Minibinder design against a UspA family universal stress protein

The target was a nucleotide-binding universal stress protein of the UspA family, from Actinomycetes.

Target sequence: MVVGLDDSDSSWRAAAYAVGLARRQDALLVMVHVLPVHTTAMLAGLSWMLAADDLALAERLRHRVASGLAGTVGLPAPRWEFQVLRAADVVTGLAETADELRADTVVVGASKGLRHRLFGSPGVRLVRTGRWPVIVVP

Starting binder sequence: GYYVATMKDGNRVIVPASKLEEALKSLDIVSVEPIDVESDEELEKIFEEAAKKKVIFSDEDAAFLLN

This is the structural model for those sequences.
């Protein structure tokens, strides 16, 4: 089972749902954070600053997941991993990870805003590949 | 084609037709409904409607990950 995580409230709700689902199904949960490509900043010579910010966010997300799951009372954590990869977009990163892991399900938070209207939601793009069931968590 | 499957907890999953049998084995699906979509816009609408429903899961699971 793969879930996308990007510090949005919907992504955290998606992760929480995925934790419970993976526990009930005795499935491995892989939480994936996709790092953006910063082409414009690379041309301006600022790529090292943005890369440091990207890694700092990824580390905060990993720590929050580890702390939340370690502090869970009454229910065992599922088997879980936290993975970070750089990709052209979140859908590409999630699809590559889910394919590599032979995941049976992909979980995503609800998407809003301009990117959704221009490129379609991550959930639709993932389900259109025909490779995984997709759960969208509001 | 696709299916909208409803899980035991009331949450929905969108399932490619080629993956329905596997989804029935791995997920607690209690009902399925075929989706007759002819365009990406129709599929986007189904995902938006699924995303508008409140997710039914324990408050304890949510609270630990939201802190």
């Amino acid at each position: 089972m793969v879930v996308g995580l990007d510090d949005s409230d919907s992504s955290w709700r998606a992760a929480a749902y995925a934790v419970g689902l993976a526990r009930r199904q005795d499935a491995l949960l892989v939480m994936v954070h996709v790092l953006p490509v910063h082409t414009t900043a690379m041309l301006a010579g600022l790529s090292w600053m943005l890369a440091a910010d990207d890694l700092a966010l990824a580390e905060r997300l990993r720590h929050r997941v580890a702390s939340g799951l370690a502090g869970t009372v009454g229910l065992p954590a599922p088997r879980w991993e936290f993975q970070v990869l750089r990709a052209a977009d979140v859908v590409t990163g999630l699809a590559e990870t889910a394919d590599e892991l032979r995941a049976d399900t992909v979980v995503v938070g609800a998407s809003k805003g301009l990117r959704h209207r221009l490129f379609g939601s991550p959930g639709v793009r993932l389900v259109r590949t025909g490779r995984w069931p997709v759960i969208v968590v509001p | 084609g696709y299916y909208v499957a409803t899980m035991k907890d009331g949450n929905r999953v969108i399932v490619p037709a080629s993956k329905l049998e596997e989804a029935l084995k791995s997920l607690d699906i209690v009902s399925v409904e075929p989706i007759d979509v002819e365009s990406d816009e129709e599929l986007e609408k189904i995902f938006e409607e699924a995303a508008k429903k409140k997710v039914i899961f324990s408050d304890e699971d949510a609270a630990f990950l939201l802190n």

Nothing was measured in a lab: every structure and every effect described here was a computational prediction.

The first step, F47H+A50R, was predicted to impair binding severely. In the starting binder, F47 on helix 2 lay against a nonpolar patch formed by target G123, V124, V127, V134 and V136, while binder A50 had no lasting contact. The variant could not be placed reliably on the target. A polar histidine probably suited that patch poorly, and a bulky arginine nearby may have added to the problem. The starting design remained the parent, the running best on which each step was made.

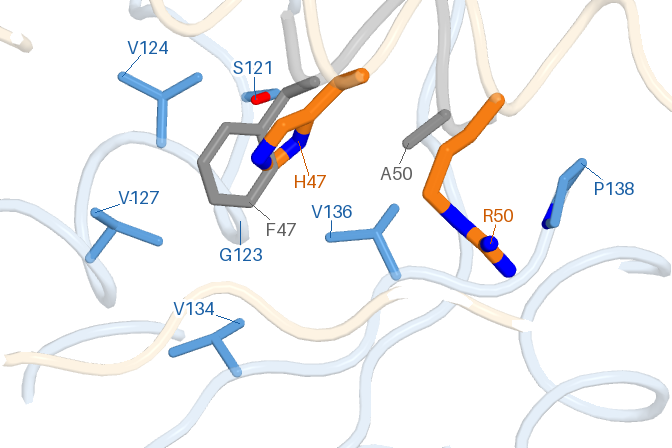
F47H+A50R near target G123, V124, V127 and V136, with old side chains in gray, new ones in orange and target residues in blue. Each close-up shows one of several predicted models, with close polar atoms joined by dashes; some don't hold up in repeat predictions, and the text doesn't count them.

Step 2, I14K+E44D+F64Y, was also predicted to impair binding greatly, and was dropped. Binder I14 on strand 2 had touched target V127 and paired its backbone with target V134. Binder E44 had hydrogen-bonded to target H116 and S121, while binder F64 only grazed the surface. No dependable pose emerged for the variant. Placing a charge beside target V127 was a plausible cause, although the replacements were not tested separately.

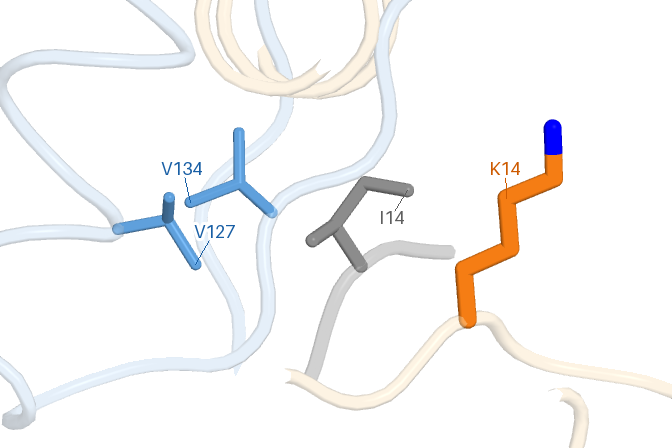
I14K beside target V127 and V134, with the variant laid onto the earlier design's pose.

N11R+V13K+V55T, in step 3, was predicted to impair binding and was not kept. Binder R11 preserved the contact with target Y17 and added target I135. Binder V13 had rested on target P133, V134 and I135, and lysine lost V134. At binder position 55, threonine gave up target Y17 and V137 and only brushed P138. The loss may have come from putting polar side chains where valines had covered largely nonpolar surface.

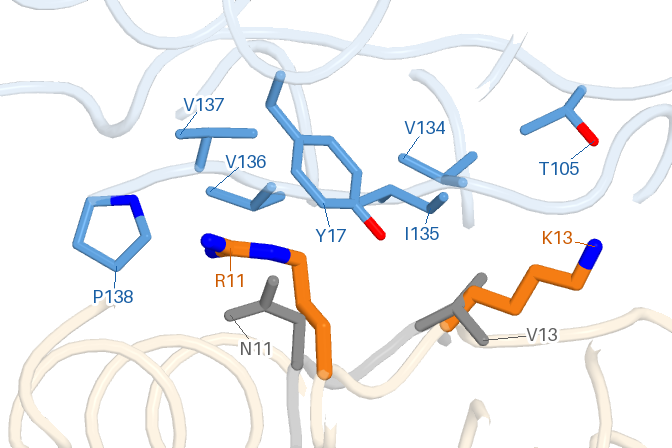
N11R+V13K with target Y17, V134 and I135 among the surrounding residues.

Step 4 introduced R12K+K53W+F64V, and predicted binding stayed about level. Binder positions 12 and 53 remained at the fringe of target I135 and P138, respectively. On helix 3, binder V64 settled against target G68 and L69, and binder L66 reached target R13 and A16. These added contacts brought no net benefit, and the parent was retained.

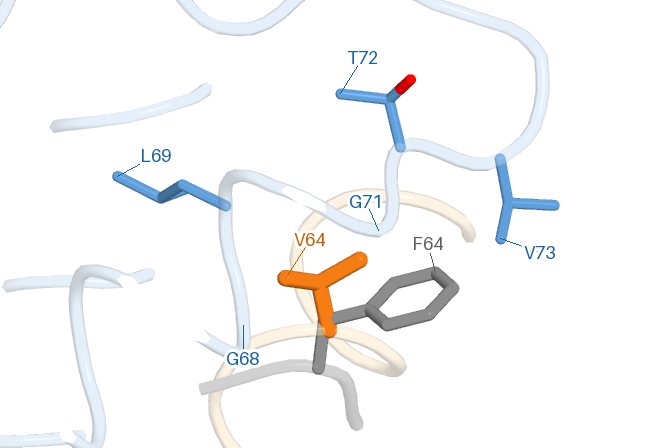
F64V near target G68, L69 and T72.

In step 5, N11D+E48N was predicted to impair binding, so the parent stood. Binder D11 stayed against target Y17 and gained a hydrogen bond to it, but binder D9 no longer lay against that ring, and binder M7 lost target I135. Binder position 48 lost only a faint contact with target H116. A second carboxylate close to binder D9 may have unsettled that corner of the interface.

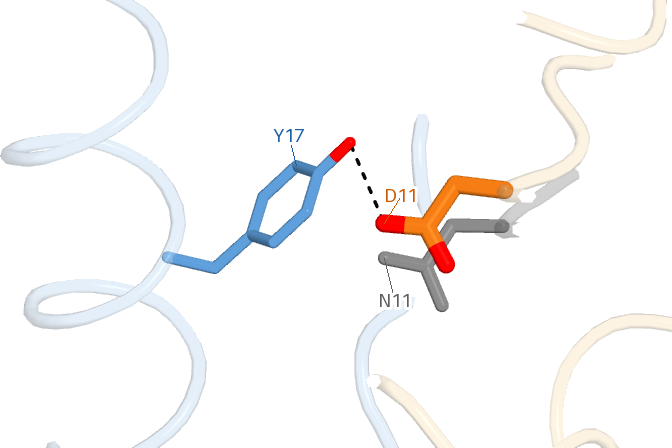
N11D beside target Y17.

E48Y+N67L, step 6, made no appreciable difference to predicted binding and was not carried forward. Binder Y48 found no stable partner, and binder E44 lost its hydrogen bond to target H116. At the binder's C terminus, L67 met target G68 and G71, where asparagine had only skimmed target R64. Both positions seemed peripheral, though a gain and a loss could have cancelled.

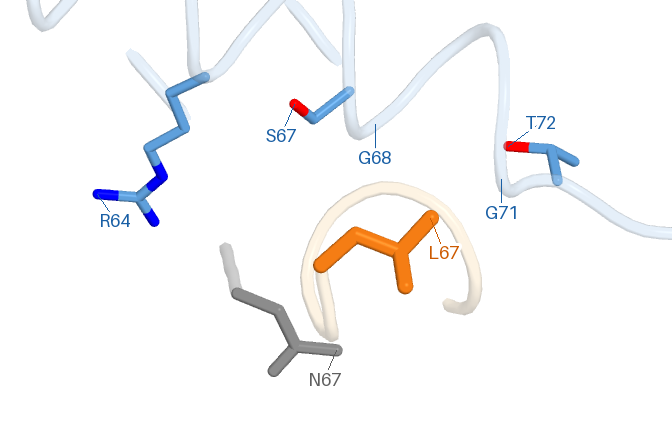
N67L near target R64, G68 and G71.

Step 7, S18A+V55A+L66A, left predicted binding essentially unchanged, and the parent stayed. Binder A18 lost the serine's hydrogen bond to the backbone of target G130. Binder A55 kept target P138 but not Y17 or V137, and binder position 66 had no regular contact either way. The serine's bond and the valine's bulk thus looked dispensable, which suggested that the contacts lost at position 55 were not enough to explain step 3.

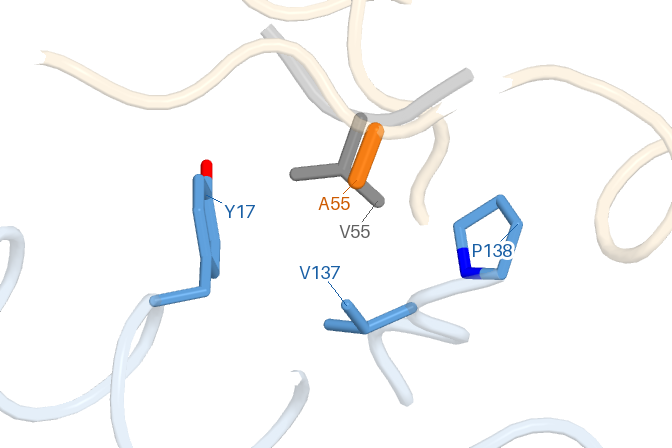
V55A with target Y17, V137 and P138.

The eighth step, D9M+I14Y+K19I, was predicted to impair binding and was discarded. Methionine removed binder D9's hydrogen bond to target Y17 and its salt bridge to target R24. Binder Y14 kept the backbone pairing with target V134 but lost the side-chain contact with target V127. Binder I19 extended the lysine's contact with target R131 to W132 and P133. The losses at positions 9 and 14 probably outweighed any gain there.

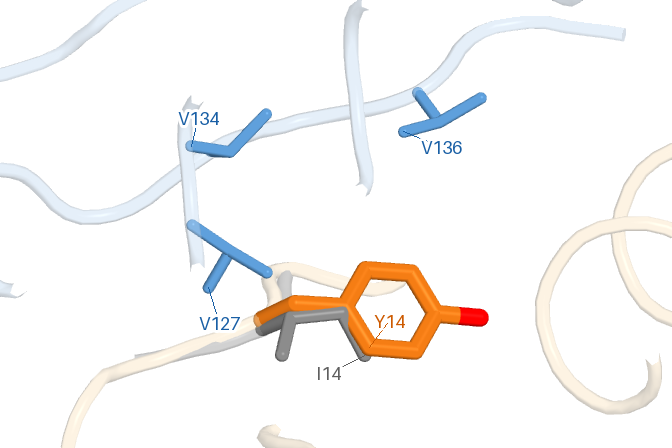
I14Y with target V127, V134 and V136.

Step 9 combined S26R+E48N+D61Q and was predicted to improve binding greatly. Binder S26 on helix 1 had offered only a backbone hydrogen bond to target Q25. Arginine kept it, lay along target Q25 and D104, formed a salt bridge with D104, and hydrogen-bonded to the D104 backbone and to target T105. Binder Q61 traded a salt bridge with target R23 for contact with target A16, while binder N48 hardly reached the target. Elsewhere, binder Y2 gained hydrogen bonds to the backbone of target V127 and G130. A long, positive side chain reaching an unused acidic site was the likeliest explanation, although S26R was never tested alone. This variant became the parent.

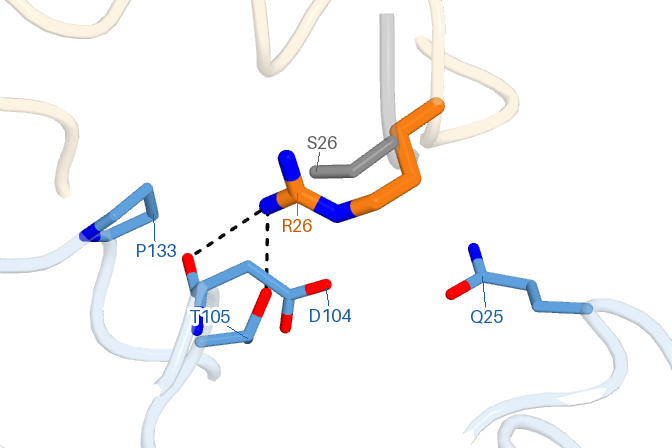
S26R with target Q25, D104, T105 and P133.

Against that parent, R12Q+S39T+E44Q in step 10 was predicted to impair binding and was set aside. Binder position 12 kept its backbone pairing with target V136, and binder T39 lost a marginal contact with target R128. Binder E44 was only loosely engaged in this parent, whereas Q44 hydrogen-bonded to target S121 and touched V124. However, binder Y2 lost its new hydrogen bonds, which may have cost more than the glutamine supplied.

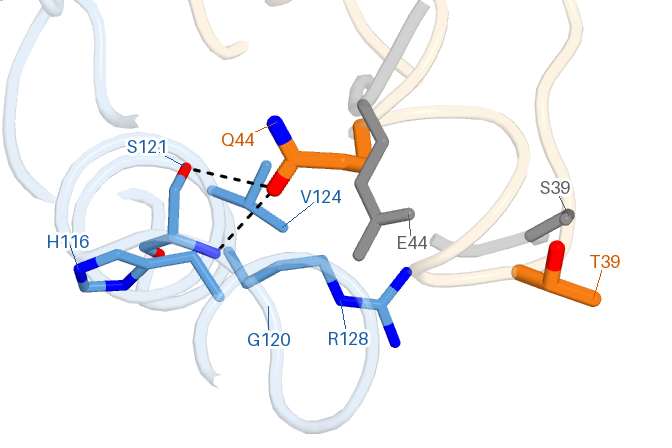
S39T+E44Q near target S121, V124 and R128.

Step 11 was F47Y+A50V, which was predicted to impair binding. Binder Y47 remained on target G123, V124, V127 and V136 but lost V108 and K112, and binder V50 made only glancing contact with target V136. The backbone bond between binder R12 and target V136 also disappeared. The added hydroxyl or the branched valine may have shifted helix 2 enough to disturb the strand pairing. Neither replacement was kept.

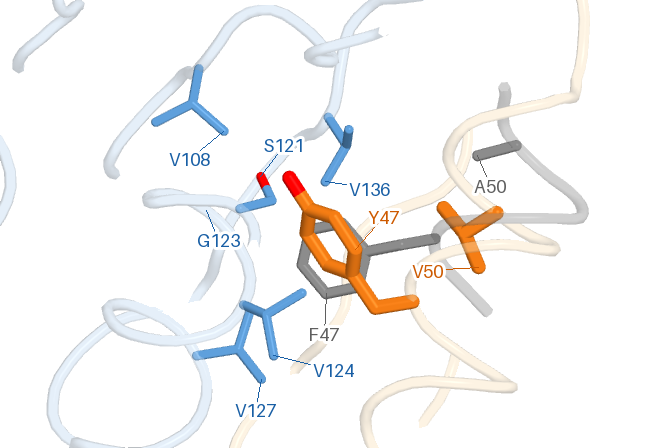
F47Y+A50V near target V108, G123, V124 and V136, with the old binder laid onto the new pose.

With R12Q+K19L, step 12 was predicted to improve binding. Binder Q12 paired with target V136 just as arginine had, through the backbone. On helix 1, binder K19 had touched only target P133, whereas leucine covered both W132 and P133, and binder V37 gained contact with target V127. A nonpolar side chain plausibly suited those rings better than lysine. Still, neither replacement was isolated, and both R12Q and the similar K19I had appeared in losing combinations, so any benefit could evidently be outweighed. The variant became the parent.

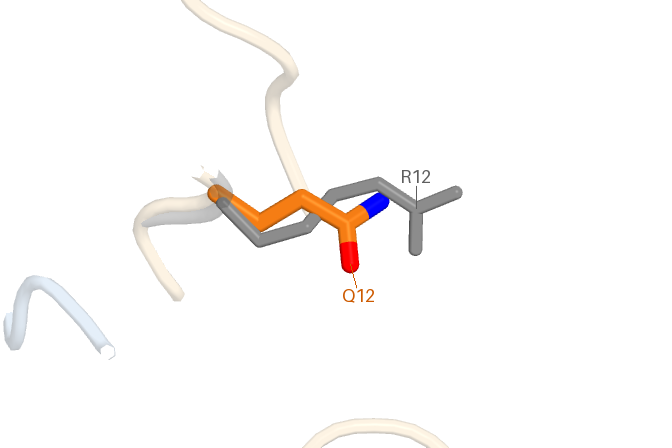
R12Q, with no target residue close enough to be drawn.

P16V+D40Y+E60D followed in step 13 and was predicted to impair binding. Binder V16 kept target G130 but lost the proline's contact with W132, and binder L19 came away from target P133. Binder Y40 exchanged a salt bridge with target R128 for contact with target F119 and V124. Binder D60 preserved the glutamate's salt bridge to target R23 and its contact with L75, making positions 16 and 40 the likelier causes. The parent was unchanged.

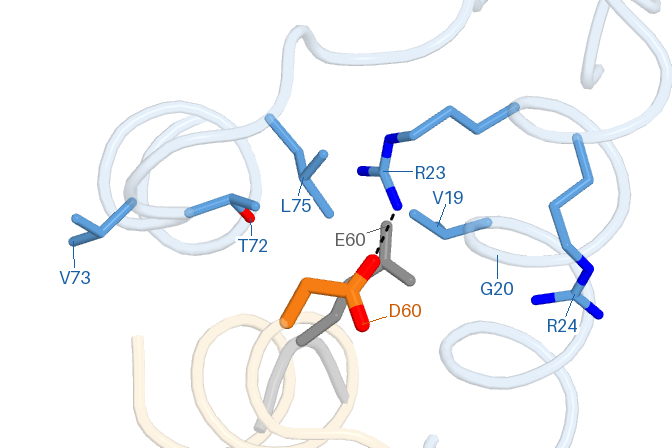
E60D near target R23, R24 and L75.

Step 14 applied F47Y+A50V to the current parent, and the pair was again predicted to impair binding. Binder Y47 picked up target S121 and V127 but lost V108, and binder V50 had no persistent contact. As in step 11, the backbone bond from binder position 12 to target V136 was lost, as was the hydrogen bond from binder Y2 to target G130. The repetition suggested that extra bulk here disturbed other parts of the interface, and the variant was dropped.

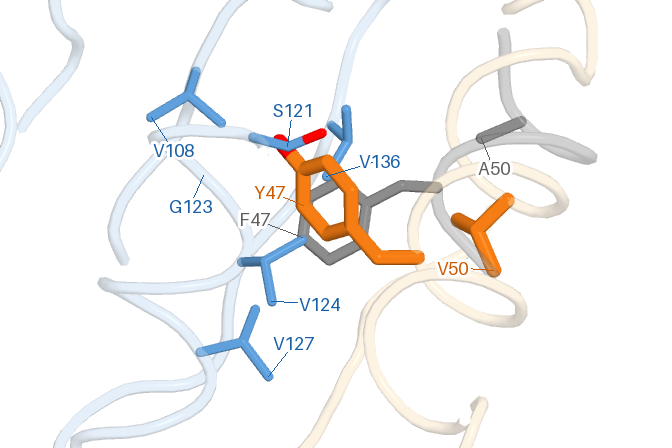
F47Y+A50V with target V108, S121, V127 and V136, the old binder superimposed on the new pose.

In step 15, E44Q+F57E was predicted to impair binding and was not adopted. Binder E44 had no consistent contact in the parent, while Q44 touched target V124 and hydrogen-bonded to the backbone of target S121. In the loop before helix 3, binder F57 had leaned on target R13, and glutamate lost that contact despite its complementary charge. Losing the ring may have mattered, but E44Q could not be excluded as a cause.

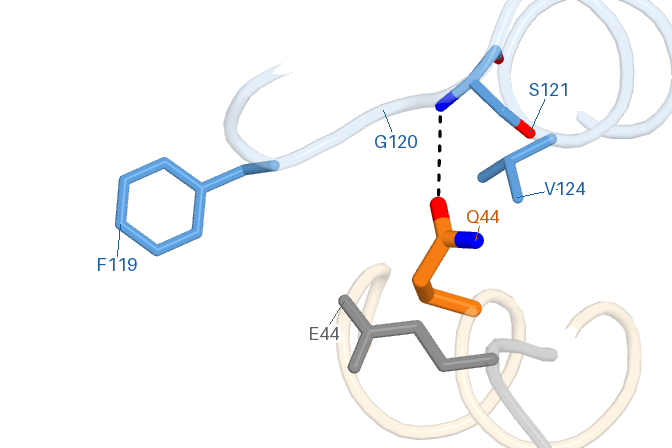
E44Q with target F119, G120, S121 and V124.

Step 16, E44Q+F47Y, was predicted to impair binding, leaving the parent in place. Binder Q44 merely brushed target H116. Binder Y47 hydrogen-bonded to the backbone of target G123 and V124 and reached A110, but once more lost V108. Every variant with this tyrosine had fared worse, with or without A50V, suggesting that the patch preferred a ring without a hydroxyl, although F47Y always came with another replacement.

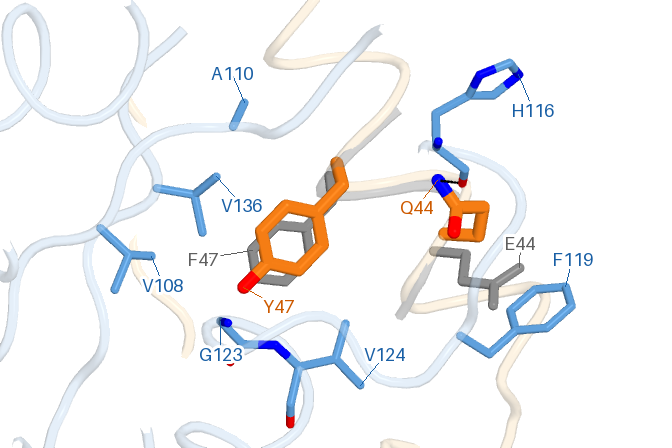
E44Q+F47Y near target V108, A110, H116, G123 and V124.

The best design overall came from step 12. It carried R12Q+K19L+S26R+E48N+D61Q, had a confidently modelled interface, and was predicted to bind far better than the start.

Final binder sequence: GYYVATMKDGNQVIVPASLLEEALKRLDIVSVEPIDVESDEELEKIFNEAAKKKVIFSDEQAAFLLN

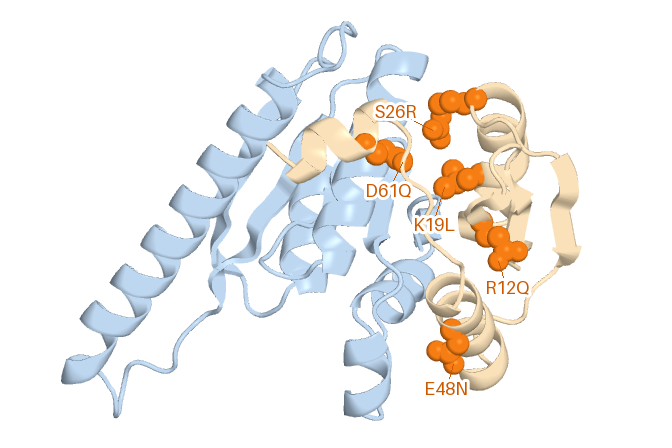
The whole final complex, with the target in pale blue, the binder in pale orange and side chains that differ from the start as orange spheres.

Overall, the predictions favored a binder whose strand 2 paired with target V134 and V136 through the backbone at positions 14 and 12. Around that pairing they favored nonpolar side chains: binder V13 on target P133 to I135, binder I14 and L43 on target V127, and binder F47 on target V108, G123, V124 and V136. The improved designs added arginine at binder position 26, facing target D104 and T105, and then leucine at 19, which joined binder P16 on target W132. The best design also held polar links from binder Y2, D9 and D40 to the target's V127 and G130 backbone, Y17 and R128, respectively, and kept binder F57 on target R13.

Binder positions 18, 48, 53, 66 and 67 appeared tolerant. Judging from combined replacements, the predictions disfavored charges at binder positions 11, 13, 14 and 57, tyrosine at 14, histidine or tyrosine at 47, larger residues at 50, and aspartate or glutamine at 44. New hydrogen bonds did not reliably improve predicted binding when established contacts were lost along the way.